Designing a minibinder for a Herbaspirillum nucleoside 2-deoxyribosyltransferase

The target is a nucleoside 2-deoxyribosyltransferase from Herbaspirillum. The site lies mostly on its helices, with some loop residues alongside, and mixes hydrophobic and charged side chains.

Target sequence: MNLPRIYLAGPDVFKRDYPQHKRNARRWCAELGLVALCPGDDEVVGDTRAAVSRGIFEINLALLDSADYVVANLANFRGHEPDSGTVFEIGYAIGRGKKVWGYNTPQHDLLSQIPQGEPGHCRDGMQIEDFGLPRNLMLAHSCELVDGDLSACLLKVARWHANRH

The starting minibinder, 83 residues long: GIIVRFRIDGNEYIVEATVDSIDAALEELKDRIEEAEEEGNIDLALLLRAARIKLQPLKESVEAGDEEAVEDLKEDIEETFSD

Predicted complex (target, then binder):
């Protein structure tokens, strides 16, 4: 039997210490009987920036398609929302029938997180969701939300997998 | 010094934030994992393995003398492995 393959979605690929992040993720997965699939492992060669970016996209989707499960870093990235690339990957994964867990979710609802201008509205005048959810409802309902970091999330994945097998 | 207390399957672990105490806890957890796996208790084995994952950055923070990180990790471990 093959160990479950876990696609690690998140803006962590942009960190200066992403190589160390990958080493930790692989070690933690191995400890828990999982296989880490880390985006950005392969060098993509192309004659133009557009060709390289397209290659990265295609390689990441192929890697995600090969995964049994997805874990997604839902921390704020460049604002009050998670990384948009991660959100795309979540949508893709659930469309392929893959179970997704979201970690690093803020502890409070959107009204508490987003600076308000008028009550119930952000400073740009747009209404803020008021469902008591810590993330946009599309993410809160597409992911099983985990209280904690990546290692806490991976434990939940491993336990869930063991219960089914 | 700083003390980390956590509980797994009715067993309490009392770990000082020192390299020697953390290493001893890692070895005790390794023995408990082997026992749990021999008994077919996969869920317990996974919980014990998760504790080892959390203790590793605690050890690194102790080695670095990063007292704030040690306190943060203590809180995380105690919340994660509470009854």

All structures and outcomes here are computed predictions, and none comes from a binding measurement.

At the start, the binder presents its second helix to the site. Its L46, L47, A50 and I53 rest against a surface formed by target W28, E31, L32, L155, A158 and R159. Salt bridges link binder D43 to target R159, binder R49 and R52 to target E31, and binder K54 to target D149. Each candidate is made from the template, meaning the best design so far, and compared with it. Substitutions are always in the binder.

1. What does A50->E do? Prediction: computed binding goes down. The glutamate still rests on target L155, as the alanine does, but binder K54 loses its salt bridge to target D149 and its hydrogen bond to S151. Binder R49 gains contact with target L32, and binder D76 no longer sits near the like-charged target D149, but these changes do not compensate. A larger, charged side chain against a leucine probably nudges the helix out of place.

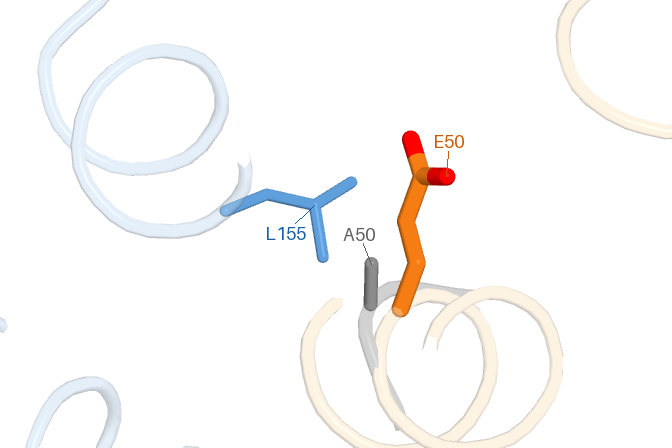
A50->E beside target L155, with the old side chain in gray, the new one in orange and the target in blue. Throughout, dashed lines are the polar contacts of just the one model drawn; some don't hold up in repeat predictions, and the text doesn't count them.

2. How does L47->Q/E60->Q fare? Prediction: predicted affinity decreases. Binder L47 lies against target R159, whereas Q47 only grazes R159 and L155. Position 60 brushes target R27 either way. Weaker packing along the arginine's hydrocarbon stem is the likelier cause, though the two substitutions are not tested separately.

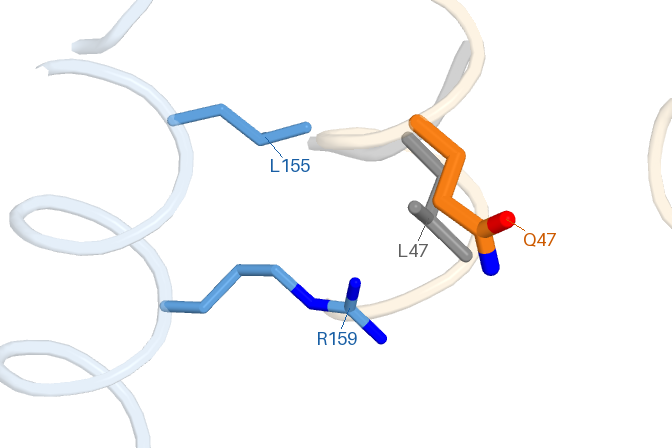
L47->Q with target L155 and R159.

3. What about L47->Y/R52->K/I53->N? Prediction: computed binding goes down sharply. The binder can no longer be placed reliably, so there are no new contacts to read. In the template, these positions meet target R159, E31 and the W28/L32 patch, respectively. Polar asparagine may suit that greasy patch poorly, but any of the three substitutions could contribute.

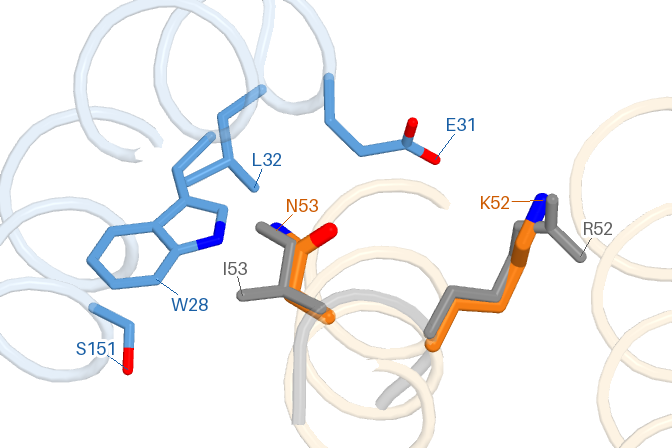
I53->N and R52->K laid onto the template's pose, near target W28, E31, L32 and S151.

4. What follows from L46->E/R49->E? Prediction: the pair is predicted to be very harmful, leaving no dependable binding arrangement. Binder L46 normally nestles among target L32, A158 and R159, while R49 grips target E31 through a salt bridge and a hydrogen bond to its backbone. One glutamate plausibly puts charge into a hydrophobic spot while the other repels E31.

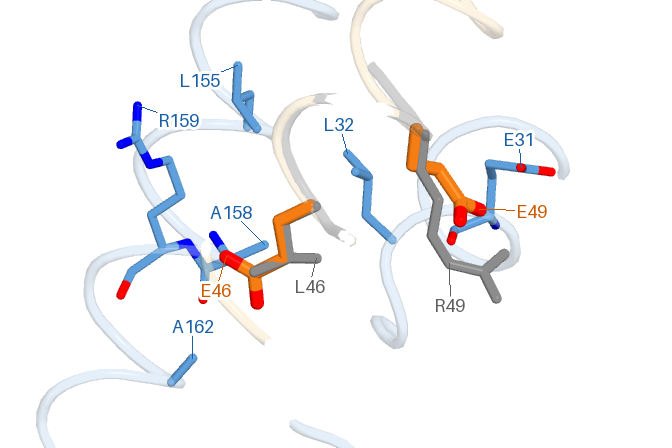
L46->E/R49->E overlaid on the template's pose, with target E31, L32, A158 and R159.

5. How does the interface respond to Q56->W/E60->W? Prediction: there is a large decrease in predicted affinity, and the binder's position becomes uncertain. Both original residues only skim target R27, so lost contacts do not explain the result. Two bulky rings may simply be hard to accommodate here.

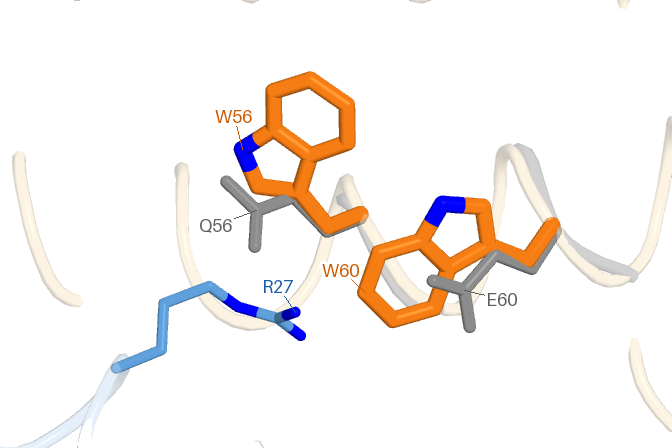
Q56->W/E60->W superimposed on the template's pose beside target R27.

6. Where does L47->R/R52->M lead? Prediction: computed binding goes far down, with no trustworthy placement on the target. Arginine at 47 would bring a positive charge next to target R159, where leucine offers neutral packing. Methionine at 52 cannot keep the salt bridge to target E31. Either change could be responsible.

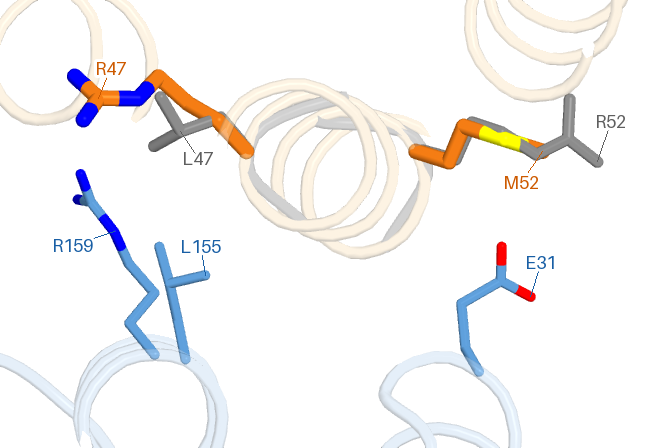
L47->R/R52->M set onto the template's pose, with target E31, L155 and R159.

7. What is the effect of R52->N/K54->T/Q56->W? Prediction: predicted affinity decreases steeply, and no clear complex emerges. Short, neutral side chains replace the binder's links to target E31, D149 and S151, while tryptophan adds bulk near target R27. Losing the charge pairs is a reasonable explanation, although it cannot be separated from the added bulk.

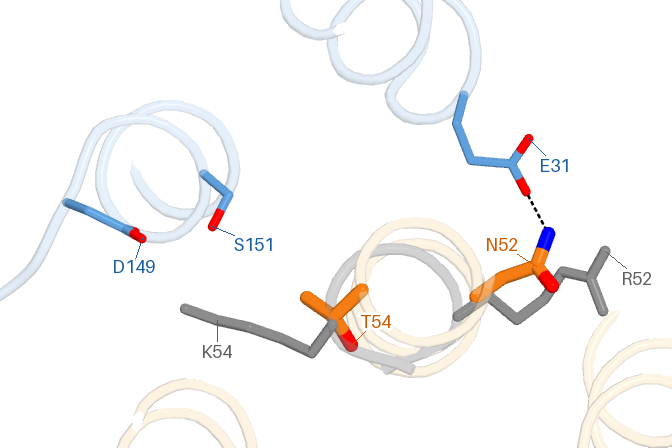
K54->T and R52->N with target E31, D149 and S151.

8. How does L46->M/I53->L compare? Prediction: it is predicted to be strongly harmful. The template's L46 and I53 both touch target L32, and with their replacements the binder has no well-defined position. Because both new side chains are still hydrophobic, the result suggests that shape matters at one or both positions.

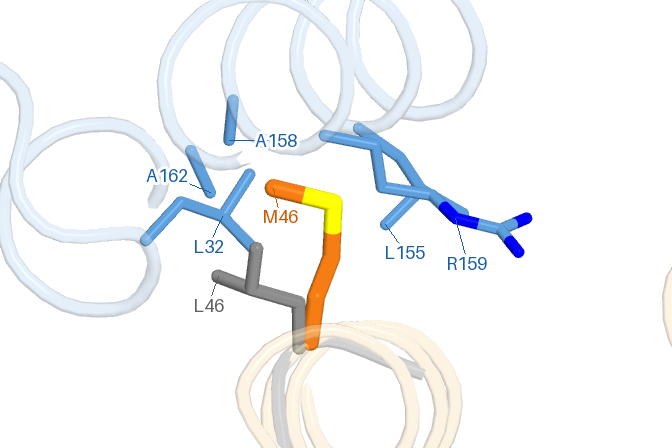
L46->M laid onto the template's pose among target L32, L155, A158, R159 and A162.

9. What happens with L47->K alone? Prediction: computed binding goes down by a wide margin. Replacing the leucine that lies against target R159 is enough to leave the docking unresolved. Repulsion between lysine and arginine is a likely reason, and it would also fit candidate 6.

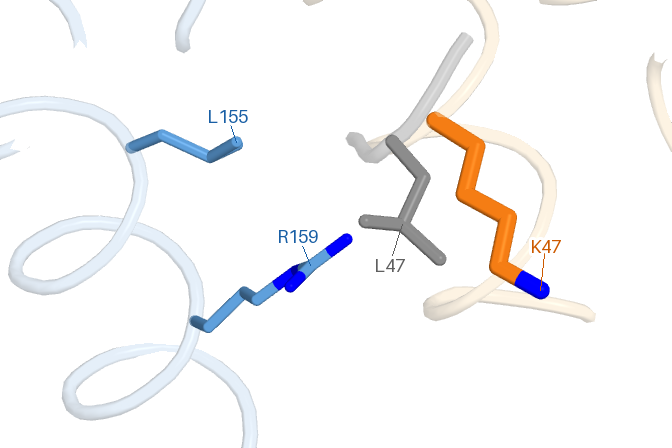
L47->K beside target L155 and R159.

10. What does A50->G bring? Prediction: predicted affinity increases greatly, and this candidate replaces the starting design as the template. Alanine presses on target L155, while glycine makes only glancing contact with L155 and L32. Meanwhile F81, in a binder loop, now settles against L155. Glycine usually costs a helix some stability, but removing the methyl group may make room for a better overall fit. Together with A50->E, this suggests that space at position 50 is tight.

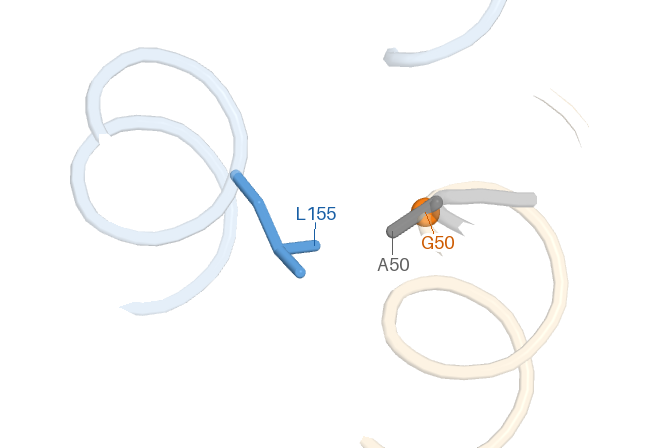
A50->G next to target L155.

11. How does I53->M fare? Prediction: it is predicted to be harmful. Methionine keeps contact with target W28 and L32 but trades E31 for S151. The compact, branched isoleucine probably fits this patch better than a long, flexible chain does.

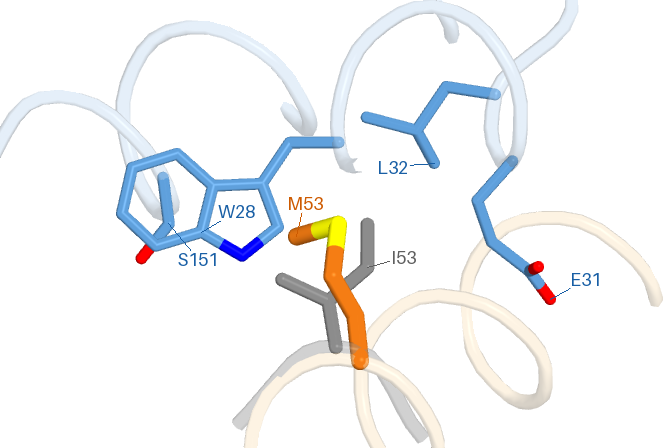
I53->M with target W28, E31, L32 and S151.

12. What comes of D43->E/L46->Y? Prediction: computed binding goes down heavily, and the binding mode is left in doubt. Glutamate keeps the charge that pairs with target R159 but lengthens its reach. Tyrosine may be too large for the space leucine fills between target L32, A158 and R159. Their separate effects are unknown.

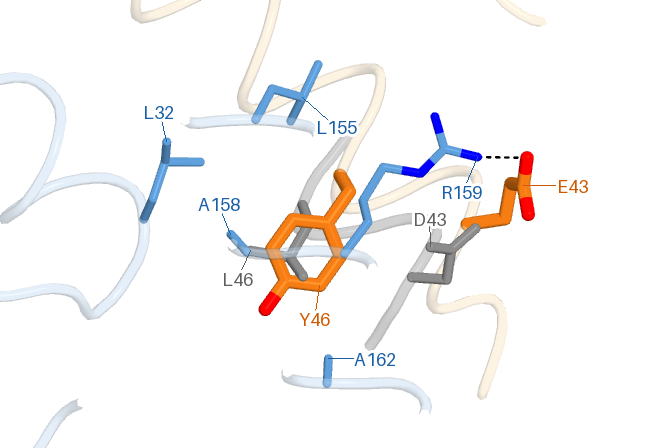
D43->E/L46->Y overlaid on the template's pose, near target L32, L155, A158, R159 and A162.

13. And what of D43->N? Prediction: predicted affinity decreases. The salt bridge to target R159 becomes a hydrogen bond. Since asparagine is about the size of aspartate, the comparison points to the negative charge itself as useful here.

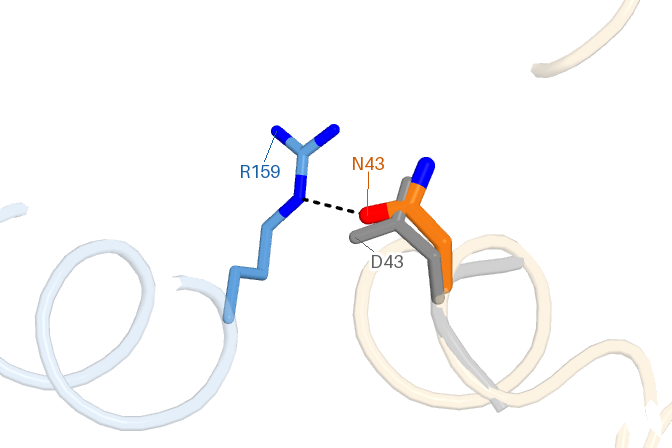
D43->N beside target R159.

14. What does L46->I/R49->W/Q56->N change? Prediction: computed binding goes down, and the binder sits differently. W49 gives up arginine's hold on target E31, lies across target L32, L155, A158, R159 and A162, and hydrogen-bonds to the L32 backbone. Binder I46 keeps L32 but moves from A158 and R159 to W28, E31 and S151, while N56 has no lasting contact. The new hydrophobic packing apparently does not make up for the original arrangement.

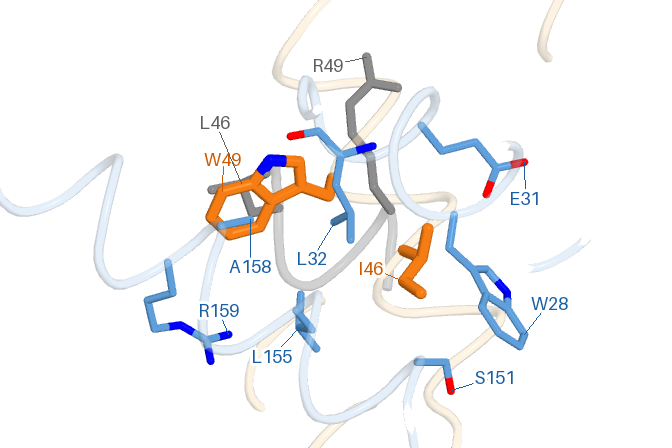
R49->W and L46->I with target W28, E31, L32, S151, L155, A158 and R159.

15. Where does L47->I/P57->Q lead? Prediction: the pair is predicted to be helpful, and both substitutions join the template. Isoleucine preserves the packing against target R159. Proline at 57 only brushes target W28, whereas glutamine lies against it and hydrogen-bonds to target S151. Replacing proline may also steady the helix. The new contacts point toward position 57, but neither substitution is tested alone.

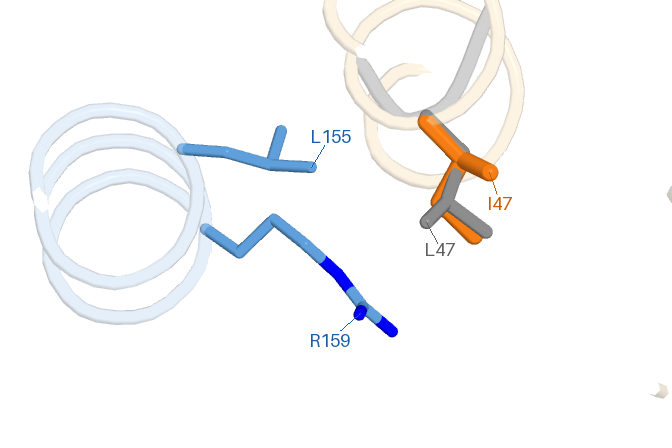
L47->I with target L155 and R159.

16. What is the effect of I47->V/Q56->N/E79->K? Prediction: computed binding goes up, so all three are kept. Valine still rests on target R159, and position 56 has no stable partner before or after. On the binder's third helix, K79 lies against target D147 and forms a salt bridge, where E79 has no lasting contact. That charge reversal is a plausible source of the gain, though the other substitutions may share in it.

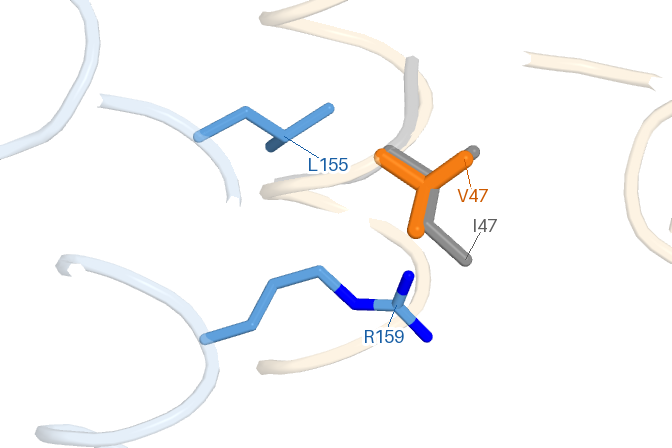
I47->V beside target L155 and R159.

The best design overall is candidate 16, which carries L47->V/A50->G/Q56->N/P57->Q/E79->K relative to the start. Its predicted affinity is far higher than the starting design's, and its interface is modelled with confidence.

Final sequence: GIIVRFRIDGNEYIVEATVDSIDAALEELKDRIEEAEEEGNIDLALVLRGARIKLNQLKESVEAGDEEAVEDLKEDIEKTFSD

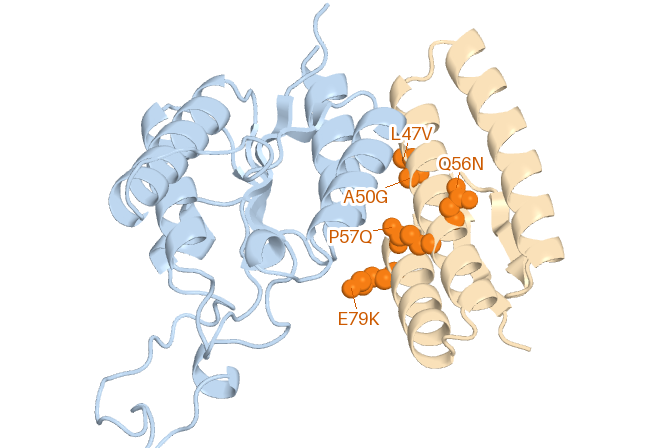
The final complex, with the target in pale blue, the binder in pale orange and side chains that differ from the start as orange spheres.

For this target, the predictions favor a helix with a closely fitted hydrophobic center. On the binder, that means leucine at 46 against target L32, A158 and R159, isoleucine at 53 against target W28 and L32, and a branched aliphatic residue at 47 along target R159. Glycine at 50 gives the clearest single gain, accompanied by binder F81 meeting target L155. Glutamine at 57 adds contact with target W28 and S151.

Around that center, the predictions favor complementary charges: binder D43 for target R159, R49 and R52 for target E31, K54 for target D149, and K79 for target D147. Binder E60 also pairs with target R27 in the final model. They disfavor a positive charge at 47, glutamate at 50, methionine at 53 and loss of the charge at 43. On the less direct evidence of combined substitutions, they also argue against reshaping L46, removing the basic residues at 49, 52 and 54, or placing tryptophans at 56 and 60.